Substitutions in a minibinder against an ANTAR domain-containing protein

The target was an ANTAR domain-containing protein from Gammaproteobacteria, and the sequence used may represent one domain of it. The site was an almost entirely helical surface, where alanines and larger hydrophobic side chains lay among charged and polar ones.

Target sequence: MSHINDQSVKQMVELRDIAEAQKELATAIGDMAYLSQGLTEQQALAWATALSCMGKRAATLAHDLLDECIDPAGAELEGGRDAD

Starting minibinder, 93 residues: MKIEIEVDGKKYILNEIARTEIGDETKYVFFSRKQKAILMVVADKKKGKITGYFARAENEEKFISVSFEKKKAKDFETYEEIKFSENVIIKKL

Modelled complex:
Amino acid sequence: MSHINDQSVKQMVELRDIAEAQKELATAIGDMAYLSQGLTEQQALAWATALSCMGKRAATLAHDLLDECIDPAGAELEGGRDAD
Amino acid sequence: MKIEIEVDGKKYILNEIARTEIGDETKYVFFSRKQKAILMVVADKKKGKITGYFARAENEEKFISVSFEKKKAKDFETYEEIKFSENVIIKKL
């Protein structure tokens, strides 16, 4: 963990922002449905699309971060790994 | 990308948090954590249309939303400013 870099931090911030946006969108959808304003079919499809877009981006970010955790220690695993 | 959206005189500063390109459509999601606002923009190059859906907190208990569109529109990213109506304006920052 001694080599967390600026790019990984940026990716984690992006994931946090996506999670926060999904939370706020869920609240907004609930408010519209609960208050009997309702969602038009078009609005419901639009917000479902936004959730899908955010989910796709989040999955990509998570996969990239996992790859960094699993693979960054290539040299560590071969020659640099020490007993703790 | 960072943008400003003005709706009914109130300005929101949003950052792009997601983007998807499929065929001739590009879909953007912008978000402000501080202002509790989320905007989706769909740019359809084939139809020459840009559509937006904007939800934001009105107060602590309530979100409100608005949708808008502009026909005969260029690629969303080429604009410095887009006026969708007298009440809805987006500027690239």

All structures and binding changes described here were predicted by computation, not observed in experiments.

The starting binder laid the face of a sheet against the target helices. Binder Ile17, Ala18 and Val29 gathered around target Met54, while binder Ile38, Tyr53 and Ala55 met target Trp47. Each mutant was made from the working design, meaning the best design up to that point, and was compared with it. Substitutions always refer to the binder.

1. Status of Arg33Glu: predicted affinity greatly diminished versus the starting design. Binder Arg33 sat in a loop near the like-charged target Arg16, and with glutamate there the binder could not be placed reliably. Target Glu20 was also nearby, so reversing the charge may have exchanged one repulsion for a more costly one.

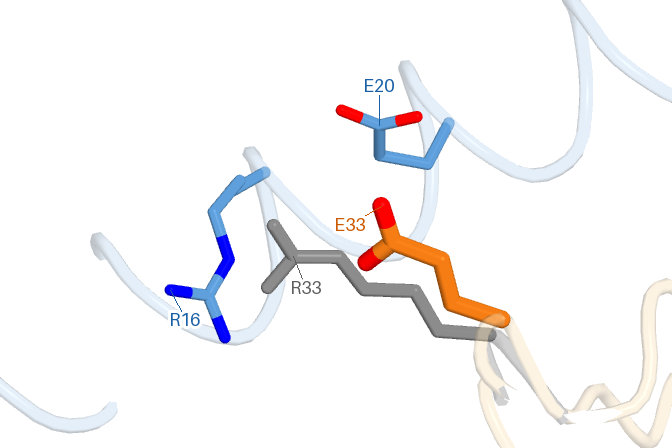
Arg33Glu overlaid on the earlier pose, with the old side chain in gray, the new one in orange, and target Arg16 and Glu20 in blue. In every panel, a dashed line is a polar contact in that particular model; the text goes by what most predictions agree on, which may be fewer bonds.

2. With Phe31Ala + Met40Leu, predicted binding weakened. Binder Phe31, on strand 3, had rested against target Glu20, Ala21 and Glu24, and binder Met40, on strand 4, against target Ala46, Thr49 and Ala50. The mutant had no dependable bound arrangement. Losing the ring or introducing a branched chain could each have spoiled the fit, and their effects were not separated.

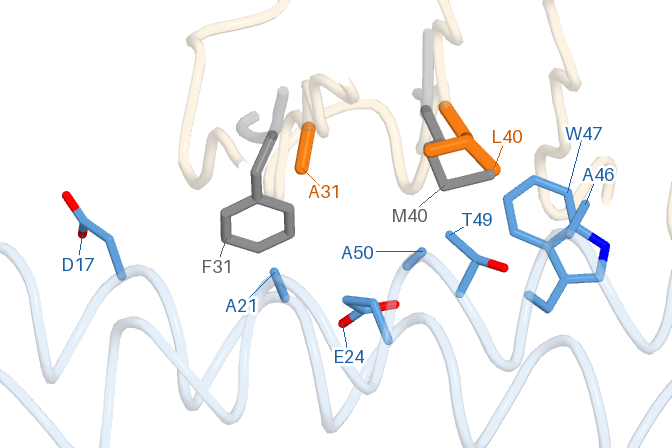
Phe31Ala + Met40Leu, with target Ala21, Glu24, Ala46, Thr49 and Ala50 among the residues shown.

3. Glu60Pro was evaluated for its effect on binding, and the prediction was neutral. Neither residue made a lasting target contact from this binder loop, which probably explained why removing a charge and restricting the backbone mattered little. The substitution was not kept.

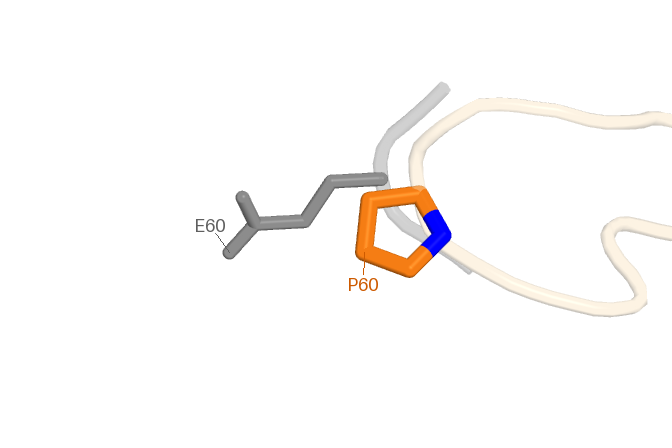
Glu60Pro, with no target residue close enough to be drawn.

4. Following Met40Tyr + Ala55Leu, modelled binding was enhanced. Binder Tyr40 kept the methionine's contacts with target Ala46, Thr49 and Ala50 and added target Trp47. On strand 5, binder Leu55 reached target Ala28 and Met32 as well as Trp47, the alanine's only partner. Binder Tyr53 also gained contact with target Gln43. The larger side chains plausibly filled hydrophobic space around the tryptophan, though neither could be credited alone. This mutant became the working design.

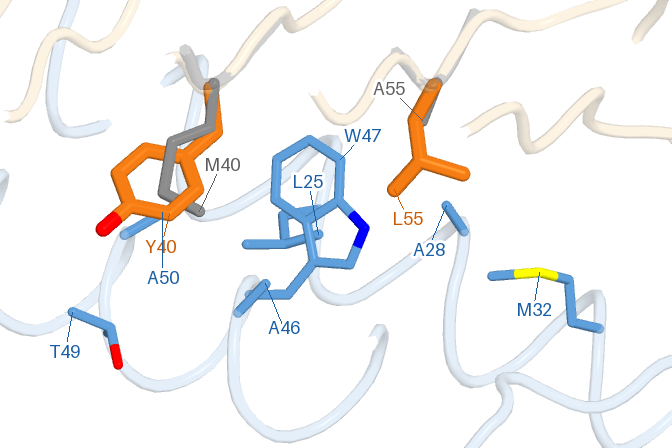
Met40Tyr + Ala55Leu beside target Ala28, Met32, Ala46, Trp47, Thr49 and Ala50.

5. Status of Ala18Trp: computed affinity sharply diminished versus the working design. Binder Ala18, on strand 2, had nestled against target Cys53, Met54 and Arg57, and the mutant gave no trustworthy complex. A space suited to a methyl group probably could not accept an indole without forcing the proteins apart.

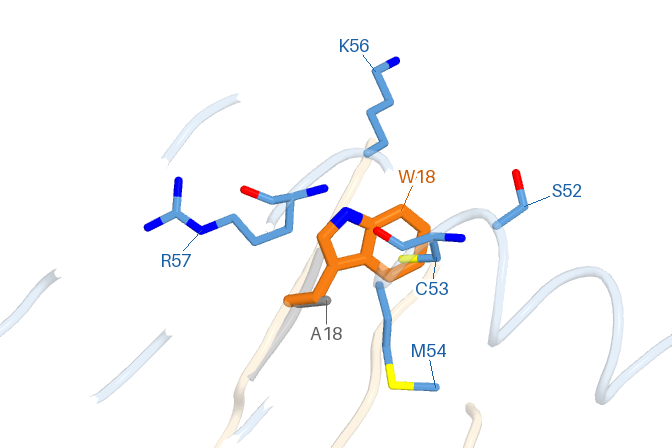
Ala18Trp overlaid on the earlier pose, near target Cys53, Met54 and Arg57.

6. With Tyr53Val, modelled binding weakened. Binder Tyr53, on strand 5, had lain across target Gln43, Ala46 and Trp47. Valine kept the alanine and tryptophan contacts but lost the glutamine, which instead formed a hydrogen bond with binder Ser67. That bond apparently did not make up for the broad surface of the ring.

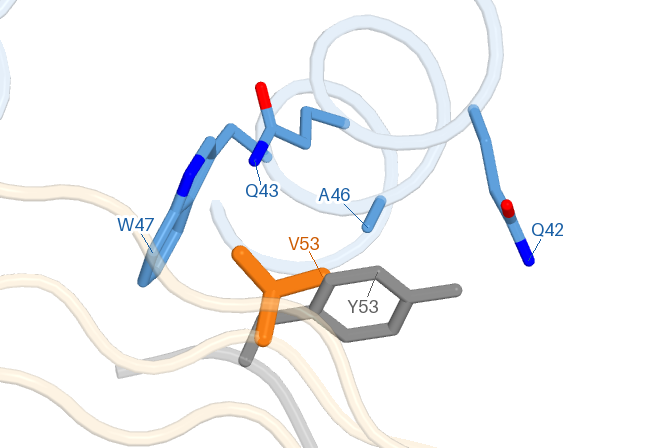
Tyr53Val with target Gln42, Gln43, Ala46 and Trp47.

7. Ile38Leu + Tyr40Ile was evaluated, and its predicted effect on binding was strongly unfavorable. Binder Ile38, on strand 4, had touched target Ala21, Glu24, Leu25 and Trp47, while binder Tyr40 had covered target Ala46, Trp47, Thr49 and Ala50. The mutant's placement was uncertain. Both replacements were hydrophobic, which suggested that shape mattered at one or both positions.

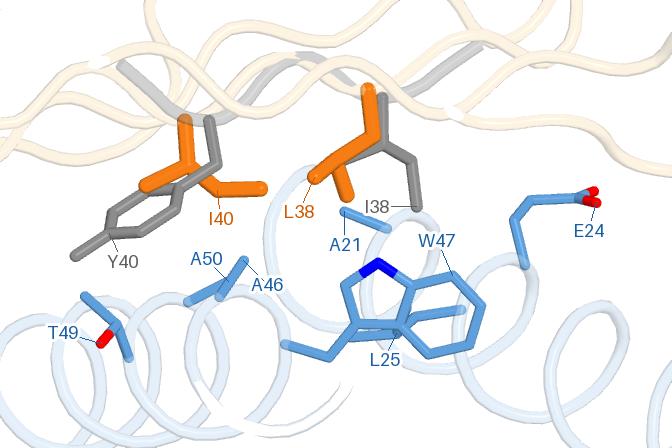
Ile38Leu + Tyr40Ile among target Ala21, Glu24, Leu25, Ala46, Trp47, Thr49 and Ala50.

8. Following Tyr53Ile, predicted binding was reduced. Isoleucine reached target Gln43, Ala46 and Trp47, as tyrosine had, but binder Tyr40 lost its contact with target Trp47. As with valine, a branched aliphatic chain seemed a poor replacement for the flat ring, which may also have helped organize the neighboring packing.

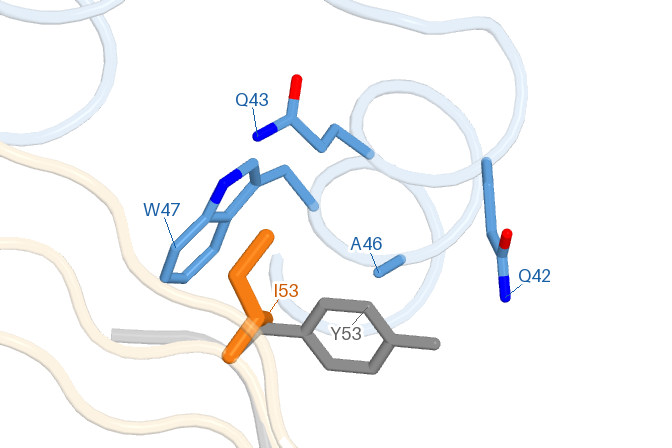
Tyr53Ile with target Gln42, Gln43, Ala46 and Trp47.

9. Status of Arg33His + Tyr40Gln: predicted affinity fell far below that of the working design. There, binder Arg33 formed a salt bridge with target Glu20, and binder Tyr40 lay against target Trp47 and its neighbors. No reliable complex emerged for the mutant. A mostly uncharged histidine would be unlikely to keep the bridge, and glutamine offers less nonpolar surface than tyrosine, so either could have contributed.

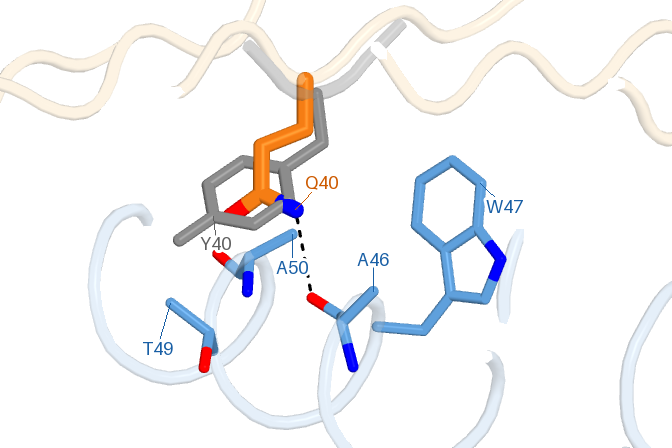
Tyr40Gln with target Ala46, Trp47, Thr49 and Ala50.

10. With Ala18Gln + Glu61Phe, computed binding weakened greatly. Binder Gln18 still met target Cys53, Met54 and Arg57 and added hydrogen bonds to the cysteine and methionine backbone. Binder loop position 61 exchanged a glancing contact with target Leu35 for a backbone hydrogen bond to target Gln37. However, binder Lys27 lost target Thr49, and binder Val29 lost target Ala50 and Cys53. Bulk at position 18 may have lifted the adjacent strand, consistent with Ala18Trp, although Phe61 could have shared the blame.

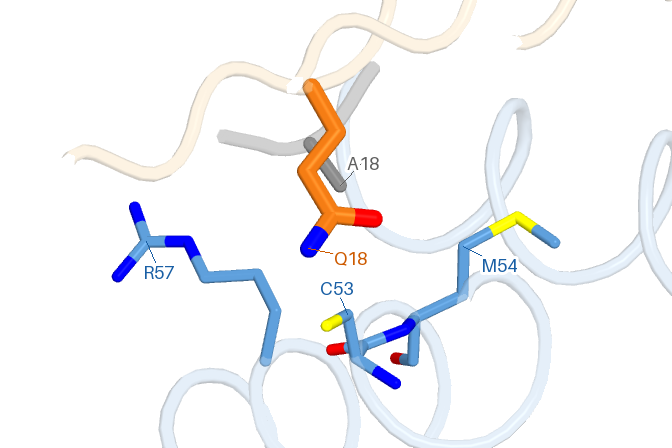
Ala18Gln with target Cys53, Met54 and Arg57.

11. Tyr53Glu + Tyr79Ile was evaluated for binding, and the prediction was unfavorable. Binder Glu53 retained contact with target Gln43, Ala46 and Trp47, and binder Ser65 and Ser67 gained hydrogen bonds to that glutamine. Binder loop position 79 had no persistent target contact before or after. Replacing a ring with a carboxylate beside a hydrophobic patch seemed the likelier cause, but was not tested alone.

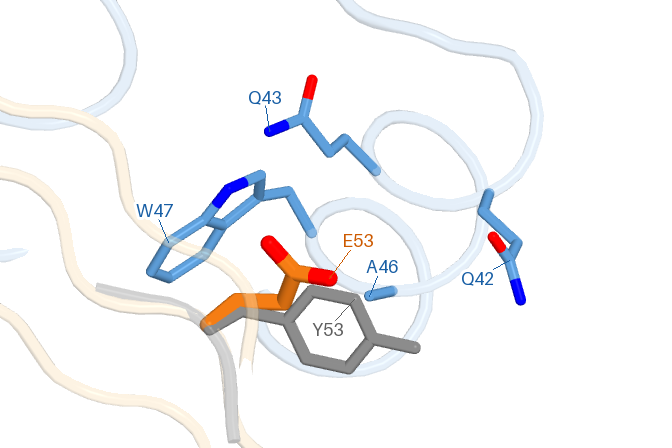
Tyr53Glu with target Gln42, Gln43, Ala46 and Trp47.

12. Following Leu55Tyr, modelled binding was essentially unaltered. Tyrosine stayed against target Ala28 and Trp47, gave up target Met32 and formed a hydrogen bond with target Asp31. Binder Phe63 meanwhile lost target Ala28. The polar gain and the packing losses may have cancelled, and the working design kept Leu55.

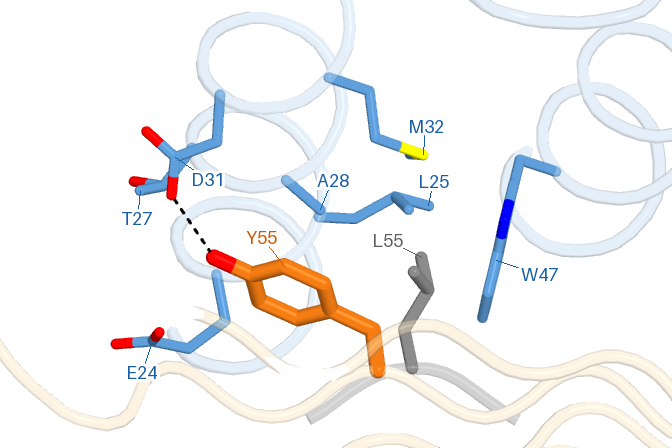
Leu55Tyr near target Ala28, Asp31, Met32 and Trp47.

13. Status of Leu39Pro: predicted affinity diminished versus the working design. Binder Leu39, on strand 4, had only grazed target Trp47, whereas proline met target Ala21 in a shifted pose. Binder Thr20 gained target Cys53, but binder Ala18 lost target Arg57, binder Lys36 lost target Glu24, and the salt bridge from binder Arg33 to target Glu20 broke. Proline lacks the amide hydrogen used in strand pairing and may have distorted the sheet.

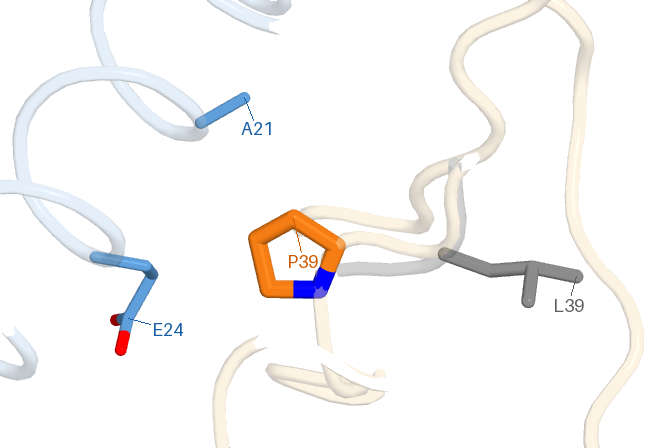
Leu39Pro with target Ala21 and Glu24.

14. With Arg33Lys, predicted binding improved. Lysine preserved the packing and salt bridge with target Glu20, without the arginine's close approach to target Arg16. Keeping the attraction while easing the repulsion was the likely benefit, in line with the poor showing of the mutants carrying glutamate or histidine here. Lys33 joined the working design.

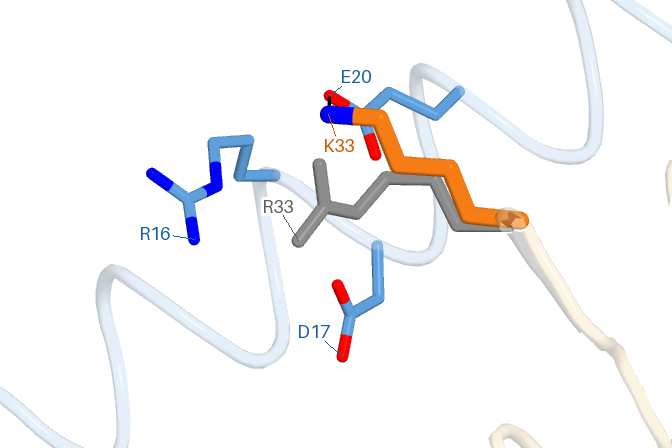
Arg33Lys with target Arg16, Asp17 and Glu20.

15. Tyr53Val + Glu61Arg was evaluated, and its computed effect on binding was unfavorable. In the updated working design, binder Tyr53 hydrogen-bonded to target Gln42 and leaned on target Ala46 and Trp47, while binder Glu61 brushed target Asp31. Neither replacement held a stable contact, and binder Leu55 lost target Met32. The result echoed Tyr53Val alone, leaving the role of Arg61 unresolved.

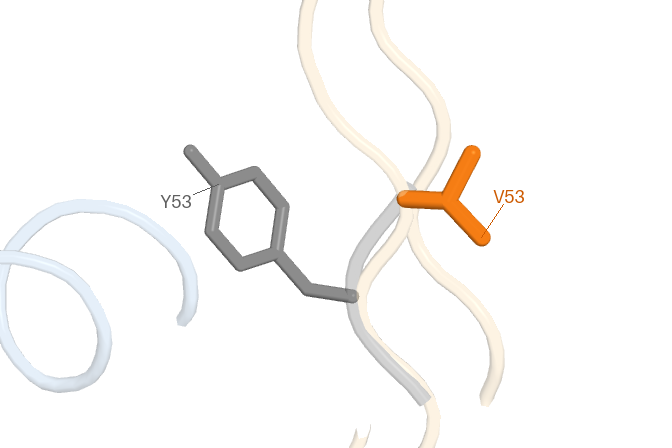
Tyr53Val, with the old binder overlaid on the new pose and no target residue close enough to be drawn.

16. Following Ala57His, predicted binding was about the same. The alanine in this binder loop had made no consistent target contact, and histidine only skimmed target Glu24 and Asp31. Binder Phe63 gained contact with target Met32. These additions were apparently too light to matter, and the mutant was not kept.

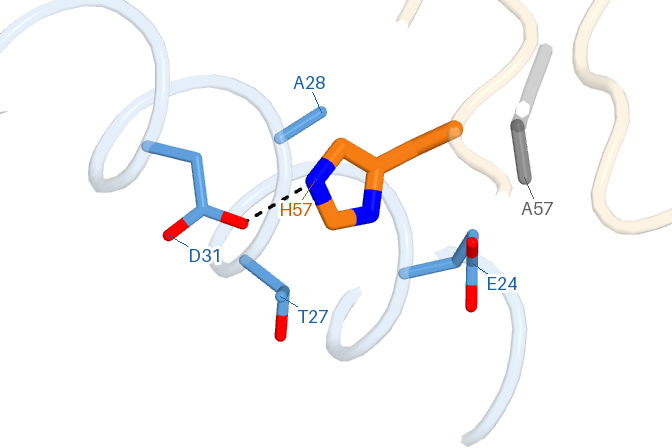
Ala57His with target Glu24, Thr27, Ala28 and Asp31.

17. Status of Phe31Met: modelled affinity greatly diminished versus the working design. Binder Phe31 had covered target Glu20, Ala21 and Glu24, and with methionine no convincing complex was found. Together with the earlier mutant containing Phe31Ala, this suggested that a rigid, flat ring suited that stretch of helix better than a small or flexible hydrophobic chain.

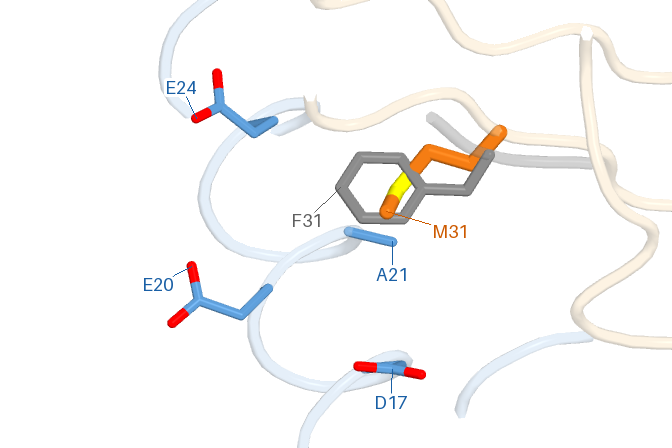
Phe31Met with target Asp17, Glu20, Ala21 and Glu24.

18. With Arg56Asp + Ala57His, predicted binding improved. Neither original residue had engaged the target steadily, nor did binder Asp56 on strand 5. Binder His57, however, now hydrogen-bonded to target Glu24 and Asp31 and lay against target Glu24, Thr27 and Ala28. Binder Phe63 exchanged target Ala28 for Met32, binder Leu55 lost that methionine, and binder Glu60 came near the like-charged target Asp31. Since Ala57His alone had been neutral, Asp56 may have helped indirectly by settling the histidine, though the contacts did not show how. Both substitutions were kept.

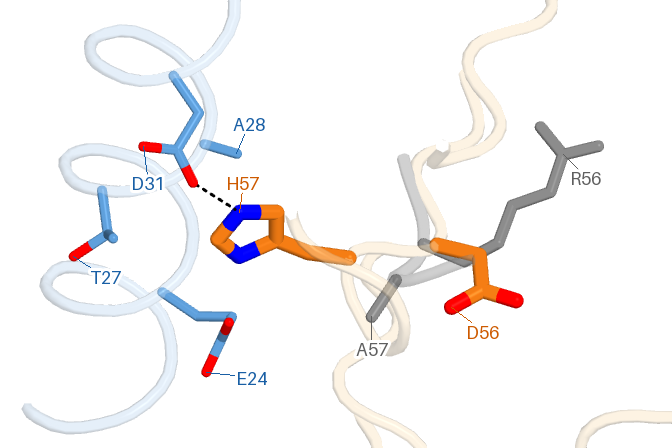
Arg56Asp + Ala57His with target Glu24, Thr27, Ala28 and Asp31.

The best design overall was mutant 18, carrying Arg33Lys + Met40Tyr + Ala55Leu + Arg56Asp + Ala57His. It was predicted to bind far better than the starting design, and its interface was modelled with confidence.

Final sequence: MKIEIEVDGKKYILNEIARTEIGDETKYVFFSKKQKAILYVVADKKKGKITGYFLDHENEEKFISVSFEKKKAKDFETYEEIKFSENVIIKKL

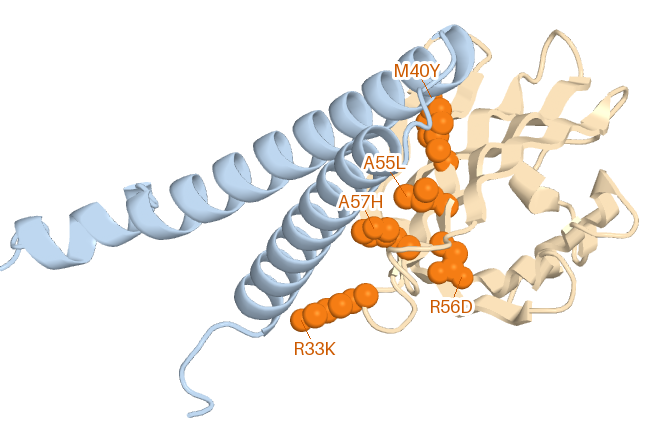
The whole final complex, with the target in pale blue, the binder in pale orange and the side chains that differ from the start as orange spheres.

The predictions favored a binder that surrounded target Trp47 with well-fitted hydrophobic and aromatic side chains, namely Ile38, Tyr40, Tyr53 and Leu55. Tyrosine was tolerated at binder position 55, while the evidence for positions 38 and 40 came only from paired substitutions. They also favored a small residue at binder position 18, beside Val29 and against target Cys53 and Met54, and phenylalanine at binder position 31, over target Ala21. Facing the target's acidic residues, the preferred choices were binder Lys33 for target Glu20 and binder His57, accompanied by Asp56, for target Glu24 and Asp31.

The predictions went against binders with bulk at position 18, no ring at 31 or 53, a negative charge at 33, or proline within the strand at 39. Extra hydrogen bonds did not rescue mutants that had lost the ring at 53 or the close fit around 18.